Designing a nanobody against a DUF4102 domain-containing protein

The target was a DUF4102 domain-containing protein from Enterobacteriaceae: MALTDLAIRHARLLGKAYRLSDCHGLYIQVNPSGSKLWYLKFRFGNKKNRMALGPYPLISLVLAREKQADRRRLILEGINPAEKRREEKRGGEPLYTLSPWRANGSPAT

The starting nanobody, numbered sequentially along its chain: QVQLVETGGGLVQPGGSLRLSCTASGFTSSFYLRTWYRQAPGKQRELVAVISRSGSVTNYTDSVRGRFTISRDNTKNMVYLQMNSLKPEDTAVYYCNVLNSDSWGQGTQVTVSS

Modelled complex:
């Protein structure tokens, strides 16, 4: 069933994180802290992936759905939409972060 | 592969204004452009403003709300950030981006100081 903005705003806080699903792999995670974070589930190269899209309400339901639609278009063009996996797994995606991947793992340059 | 070009940065006094511009190549159109970010020295990059595909829905982080305006011109494939009432705290490199891209442009430096 598709989400509504009202349902997101009135989502109860529980003792553990839970998800409210929209369509096409889009969902919002409601954390015990009160933070609400958008995620997309998708497949690329037969692998299941998840990416964070940002916090609600900065990323509104309309904008989250547009991000989901853009993911579908990128996949159809053969472009992997997942890019910042480590930051997406921290449980907070309030702001984009760079820190783990200024990695100087390659000494060749 | 996405190539992002940010322009319009500069040095400005507190209370001043700047207008940043953004375009992208490597996708078929700029309708994927959705966001402005900024990164101050020693800090993580933060999302500043977002815009819908049509430009009719916008949102901002609290620190810039009322002072910054994101907009787009789909006929020119451009996204803009109008920055008014600039404060020293707004000093950062500003980046635009498409949704879910690992590619970043060089950014444009905004410096607010007397």
């Amino acid at each position: 069933m598709a989400l509504t903005d009202l349902a997101i705003r009135h989502a109860r806080l529980l003792g553990k994180a839970y998800r409210l699903s929209d369509c096409h792999g889009l969902y919002i995670q409601v954390n015990p802290s009160g933070s609400k974070l958008w995620y997309l589930k998708f497949r690329f190269g037969n692998k299941k992936n998840r990416m964070a899209l940002g916090p609600y309400p900065l990323i509104s339901l309309v904008l989250a759905r547009e991000k989901q639609a853009d993911r579908r278009r990128l996949i159809l063009e053969g472009i992997n939409p997942a890019e910042k996996r480590r930051e997406e797994k921290r449980g907070g995606e309030p702001l984009y972060t760079l820190s783990p991947w200024r990695a100087n793992g390659s000494p060749a340059t | 592969q996405v190539q992002l070009v940010e322009t319009g940065g500069g040095l400005v006094q507190p209370g001043g204004s700047l207008r940043l511009s953004c375009t992208a190549s490597g996708f078929t159109s700029s309708f994927y452009l959705r966001t402005w970010y900024r990164q101050a020295p020693g800090k993580q990059r933060e999302l500043v403003a977002v815009i819908s595909r049509s430009g009719s829905v916008t949102n901002y982080t609290d620190s810039v709300r009322g002072r910054f305006t994101i907009s787009r011109d789909n006929t020119k494939n451009m996204v803009y950030l109008q920055m008014n009432s600039l404060k020293p705290e707004d000093t950062a490199v500003y980046y635009c981006n498409v949704l879910n891209s690992d590619s970043w442009g060089q950014g444009t430096q905004v410096t607010v100081s007397s």

Nothing was measured in a lab, so every structure and outcome here is a computer prediction.

Round one made the substitutions R53→V/S101→R. In CDR2, the binder's R53 had a backbone hydrogen bond to the target's E66 and a salt bridge to D70, while S101 in CDR3 grazed the target's Y96. The variant came out behind the starting design in the prediction. It could not be placed reliably on the target, perhaps because valine offered no charge to that acidic patch.

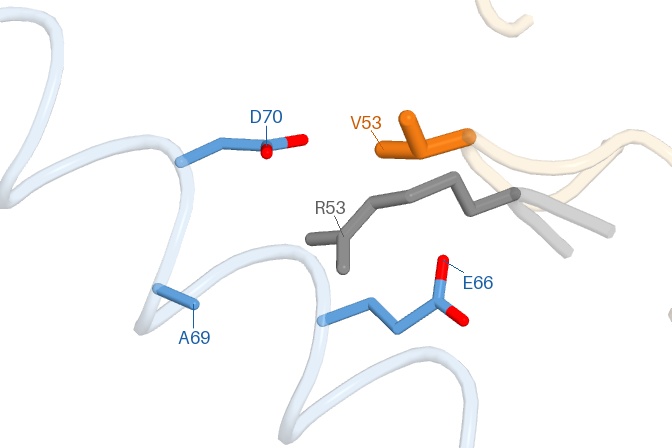
R53→V near the target's E66 and D70, with the old side chain gray, the new one orange and target residues blue. Each close-up shows one of several predicted models, with close polar atoms joined by dashes; some don't hold up in repeat predictions, and the text doesn't count them.

Round two tried F31→I/V50→A/N100→V. The binder's F31, in CDR1, had rested against the target's R73, V50 in CDR2 against I59 and L63, and N100 in CDR3 against L53. This combination was predicted to impair binding, and no trustworthy pose emerged. Alanine may have covered the hydrophobic patch poorly, though any of the three could have been responsible.

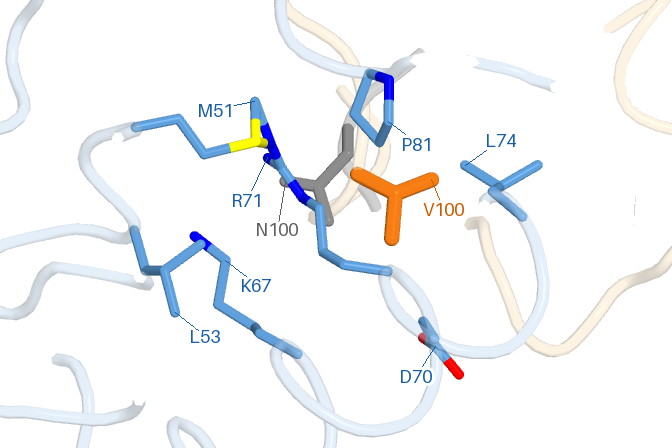
N100→V among the target's M51, L53 and K67.

Round three brought F31→S/N59→Y. Beside the ring on the target's R73, this replaced a CDR2 asparagine that lay against the target's L58 and hydrogen-bonded to the backbone of P57 and L58. By the model, the variant was less likely to bind. Its placement was uncertain, but a small amide plausibly fitted that loop better than tyrosine.

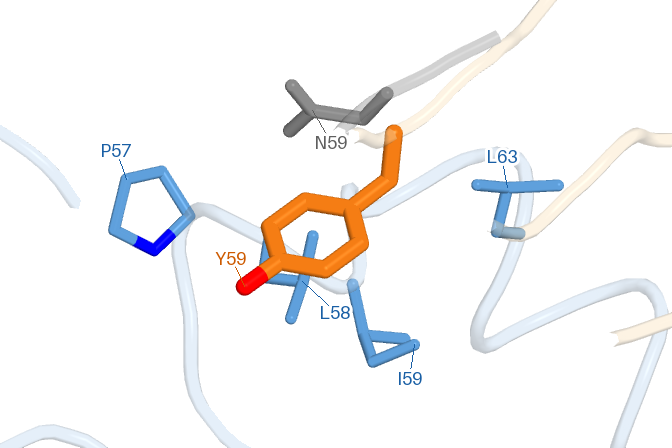
N59→Y, overlaid on the earlier pose, beside the target's P57 and L58.

Round four paired F31→D/S52→R, changing the same ring and a CDR2 serine that brushed the target's L63 and E66. A weaker binder was expected, again without a dependable pose. Both new charges looked complementary to nearby target residues, but apparently that was not enough.

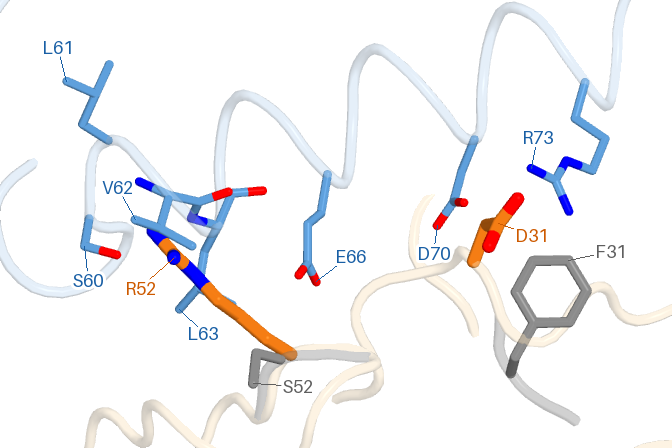
F31→D/S52→R, overlaid on the earlier pose, near the target's L63, E66 and R73.

Round five made F27→M/L99→G. The binder's F27, in CDR1, had leaned on the target's I79, and L99, in CDR3, on K67 and D70. The pair came out ahead in the prediction and became the parent sequence. Both new residues touched the target only lightly, and the nanobody shifted. Its T28 and Y32 gained hydrogen bonds to the target's E77, and its F31 backbone gained one to R73, although the F31 packing and R34's salt bridges to E66 and D70 disappeared. Removing bulk may have let CDR1 settle along the target's helix.

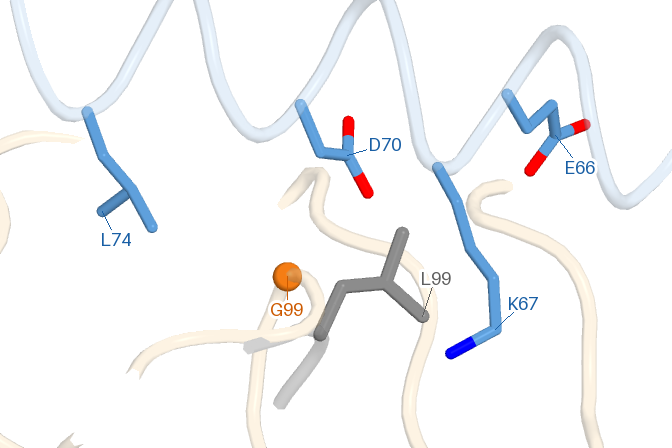
L99→G facing the target's K67, D70 and L74.

Round six tried F31→L/L33→T, both in CDR1. F31 had its backbone bond to the target's R73, while L33 lay on L63 and K67 and bonded through its backbone to D70. The substitutions were predicted to improve binding and were carried forward. In a shifted pose, L31 kept the backbone bond and also nestled against R73. T33 kept its own backbone bond, packed on E66 and D70, and added another hydrogen bond to D70. A small hydroxyl side chain probably suited this charged surface, though leucine may have shared the credit.

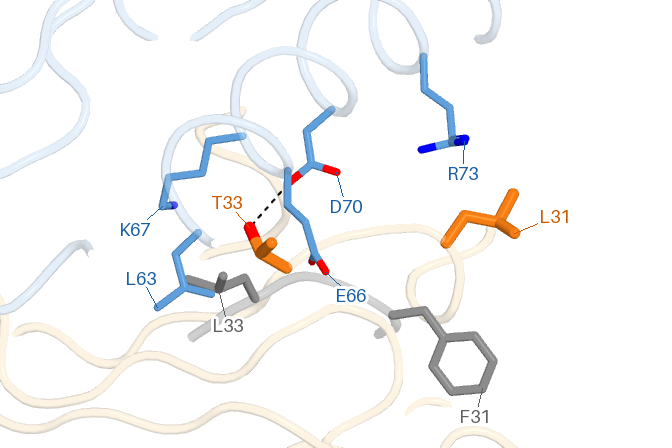
L33→T/F31→L along the target's E66, D70 and R73.

Round seven introduced T33→R/N59→L, replacing the binder's threonine bonded to the target's D70 and its asparagine bonded to the P57 and L58 backbone. The variant fell far behind the parent sequence in the prediction, with no credible pose. Leucine has no side-chain hydrogen-bonding group, and arginine may have been too long for the threonine's place.

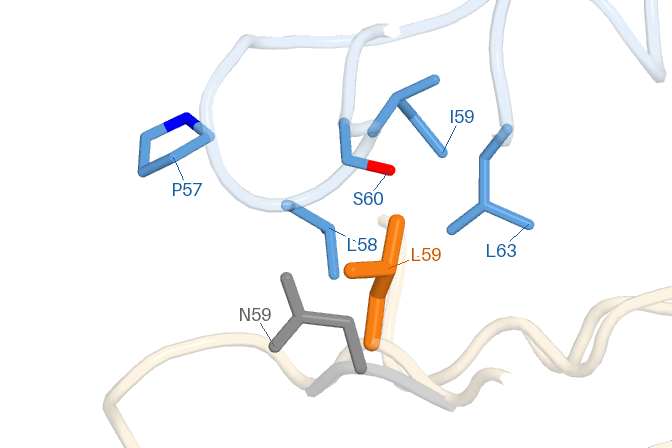
N59→L, overlaid on the earlier pose, by the target's P57, L58 and I59.

Round eight made L31→Y/R53→K. The binder's L31 had packed and hydrogen-bonded at the target's R73, and R53 had engaged E66 and D70 while sitting near the like charge of R73. The model judged binding less likely. Lysine kept the acidic contacts and escaped that like charge, but tyrosine packed on R73 without the backbone bond. The binder's Y32 also lost its packing on E77, and N100 its bond to K67, suggesting a small disturbance that spread across the interface.

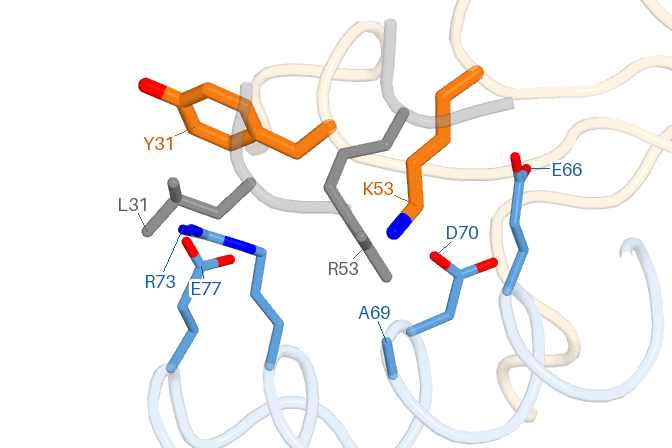
R53→K/L31→Y near the target's E66, D70 and R73.

Round nine combined L31→D/R53→K/N100→F. The first two positions held the contacts just described, while the binder's N100 touched the target's M51 and hydrogen-bonded to K67 and the backbones of A52 and A82. This was expected to be a much weaker binder, and it could not be positioned with confidence. A ring may have crowded the asparagine's site, but the three effects could not be separated.

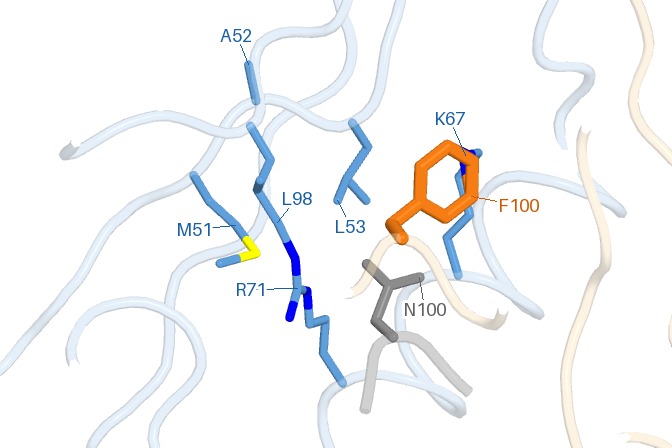
N100→F beside the target's M51, A52 and K67.

Round ten tried T28→N/R34→S/T35→M in CDR1. T28 had skimmed the target's E77 and T35 its K67, while R34 no longer had a lasting partner. The trio came out ahead in the prediction and became the parent sequence. N28 and S34 made no consistent contact, M35 only grazed K67, and the binder's Y32 lost its packing on E77. The contacts did not explain the gain.

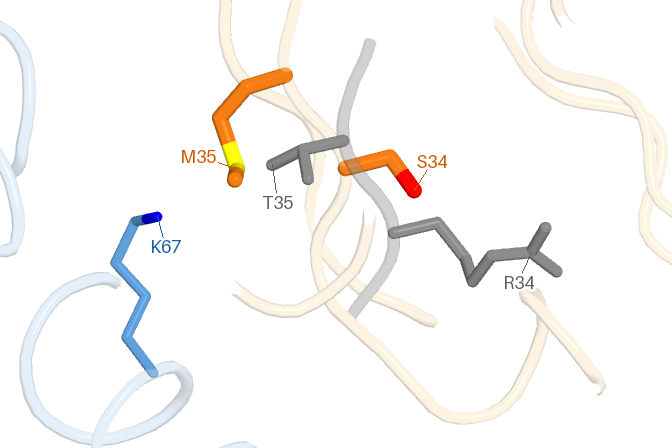
T35→M/R34→S with the target's K67.

Round eleven made R53→F/G99→K/D102→W. The binder's R53 now formed salt bridges to both E66 and D70 of the target, and G99 lay lightly by D70 and L74. D102, in CDR3, sat against N80 and A82, with a backbone-to-backbone bond to N80. Binding was predicted to be severely impaired, and no reliable pose was found. Losing the charge pairing while enlarging two CDR3 residues was a plausible cause.

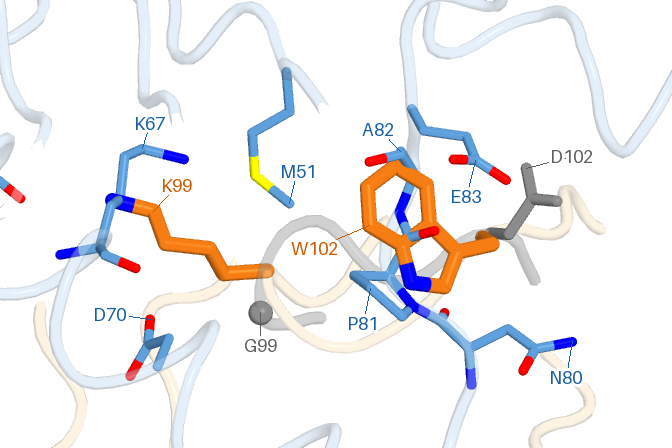
D102→W/G99→K, overlaid on the earlier pose, near the target's D70, N80 and A82.

Round twelve tested M35→T/T58→S. The binder's M35 had just reached the target's K67, and T58, in CDR2, had no persistent contact. The variant came out about level in the prediction, so the parent sequence stayed. T35 hydrogen-bonded to K67 and S58 remained free, while a shift exchanged CDR3's backbone bonds to N80 and A82 for one to R71. Gains and losses may have cancelled.

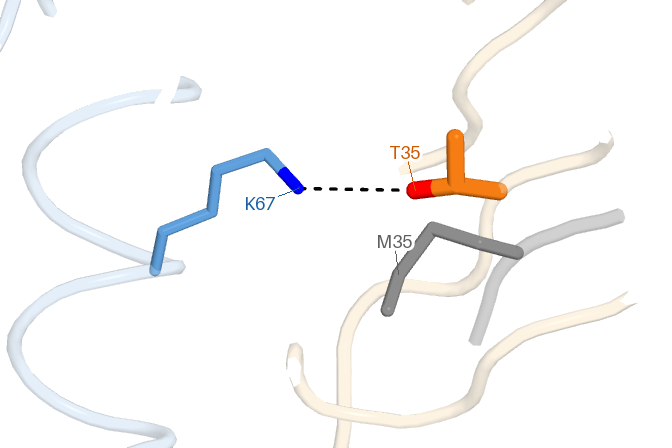
M35→T beside the target's K67.

Round thirteen brought M27→V/Y32→F/G99→D. The binder's M27 had covered the target's I79, Y32 had lain across D70, R73 and L74 with a hydrogen bond to E77, and G99 had made little contact. By the model, this variant was far less likely to bind. In the altered pose, V27 left I79 and F32 retained only D70. D99 formed salt bridges to K67 and R71 but sat near the like-charged D70. The new bridges apparently could not make up for loosening CDR1.

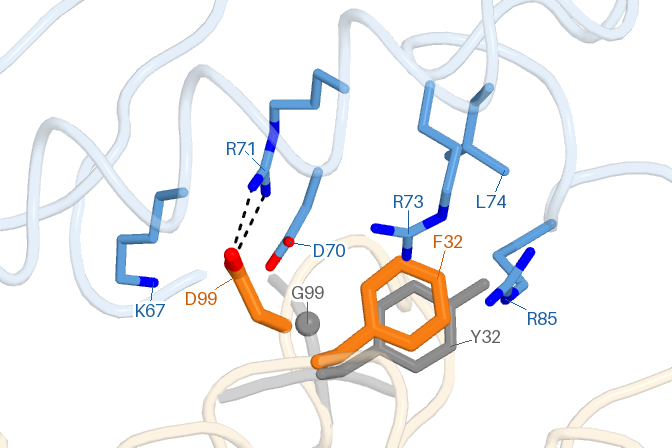
Y32→F/G99→D, with the old binder overlaid on the new pose, near the target's K67, D70, R71 and R73.

Round fourteen made T33→Q/N100→Y/D102→N. The binder's T33 had bonded to the target's D70, N100 to K67 and A82, and D102 to N80. The prediction put the variant well behind. As the nanobody moved, Q33 bonded to L63, E66 and K67 instead of D70, Y100 lay on R71 and L74, and N102 left the N80 loop. Packing on the target's I79 and R73 was also lost. The larger side chains may have pushed the binder out of register.

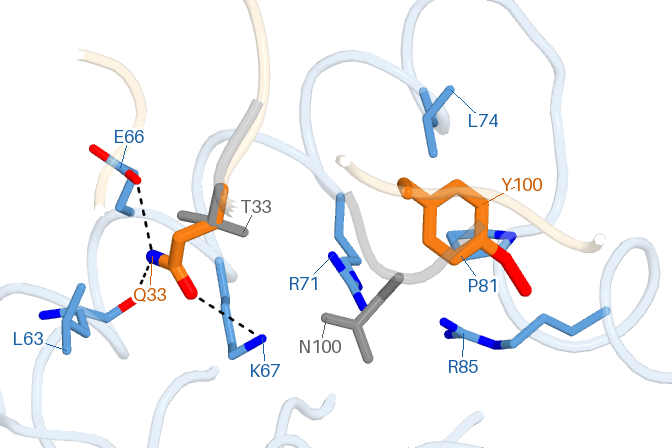
N100→Y/T33→Q, with the old binder overlaid on the new pose, near the target's E66, K67, R71 and L74.

Round fifteen tried N28→T/R53→K. The binder's N28 had no regular partner, whereas R53 bridged the target's E66 and D70. The model expected a far weaker binder. T28 stayed unengaged, and K53 still touched E66 but formed neither salt bridge. The pose shifted, and CDR3 lost its backbone bonds to N80 and A82. Arginine's broad guanidinium group probably held this site better, an inference consistent with every variant that replaced it, although none did so alone.

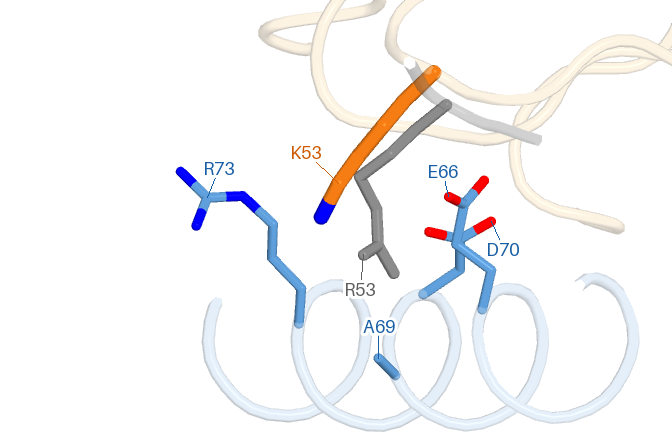
R53→K facing the target's E66 and D70.

Round sixteen made N100→V/S101→L. The binder's N100 had touched the target's M51 and bonded to K67 and A82, and S101 had rested on L74. Predicted binding was essentially unchanged, and the parent sequence was retained. V100 packed on M51, K67 and R71, and L101 stayed on L74. With a shift in pose, the binder's D102 moved its backbone bond from N80 to P81, and Y32 lost its bond to E77. Nonpolar packing may have offset the missing bonds, so asparagine did not appear essential at position 100.

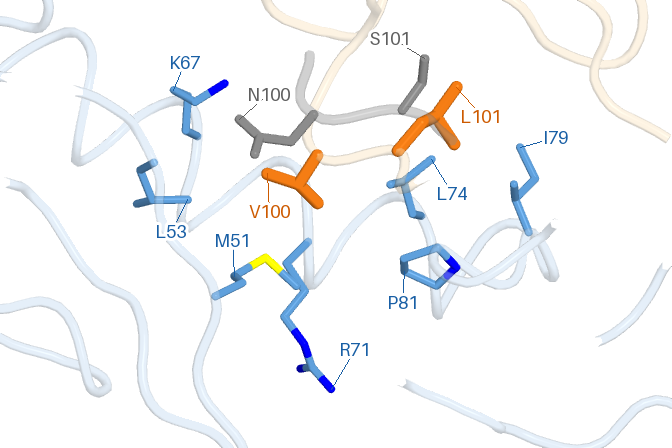
N100→V/S101→L near the target's M51, K67, R71 and L74.

The best design was the one from round ten, carrying F27→M/T28→N/F31→L/L33→T/R34→S/T35→M/L99→G. It came out far ahead of the start in the prediction, with a confidently modelled interface.

Its sequence: QVQLVETGGGLVQPGGSLRLSCTASGMNSSLYTSMWYRQAPGKQRELVAVISRSGSVTNYTDSVRGRFTISRDNTKNMVYLQMNSLKPEDTAVYYCNVGNSDSWGQGTQVTVSS

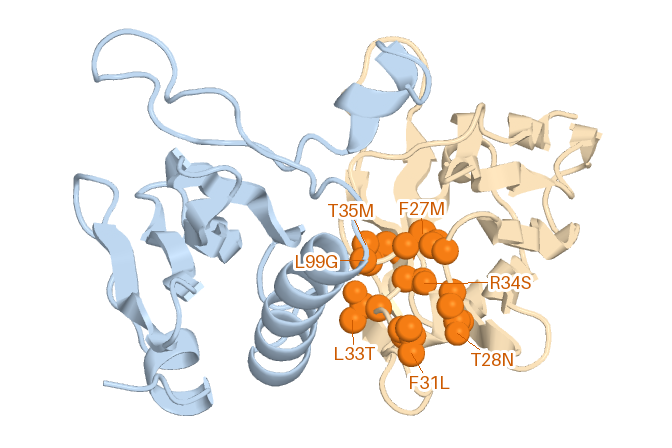
The final complex, with the target pale blue, the binder pale orange and side chains that differ from the start as orange spheres.

Because substitutions always came in groups, the preferences at single positions remained inferences. The predictions favored a binder that gripped the target's helix from E66 to E77, with arginine at 53 for the acidic pair, a small hydroxyl residue at 33 for D70, leucine at 31 against R73, and tyrosine at 32 reaching E77. Around that center, they favored keeping nonpolar cover from the binder's M27 on the target's I79, and from L47 and V50 on L58, I59 and L63, with the amide of N59 against the P57 and L58 backbone.

In CDR3, the predictions favored glycine at 99, a compact residue at 100, and D102 lying along the target's N80 to A82 loop. They disfavored variants with long side chains at 33, rings at 100, charges at 99, or any tested replacement for R53 or N59, even when the new residue made an attractive contact of its own.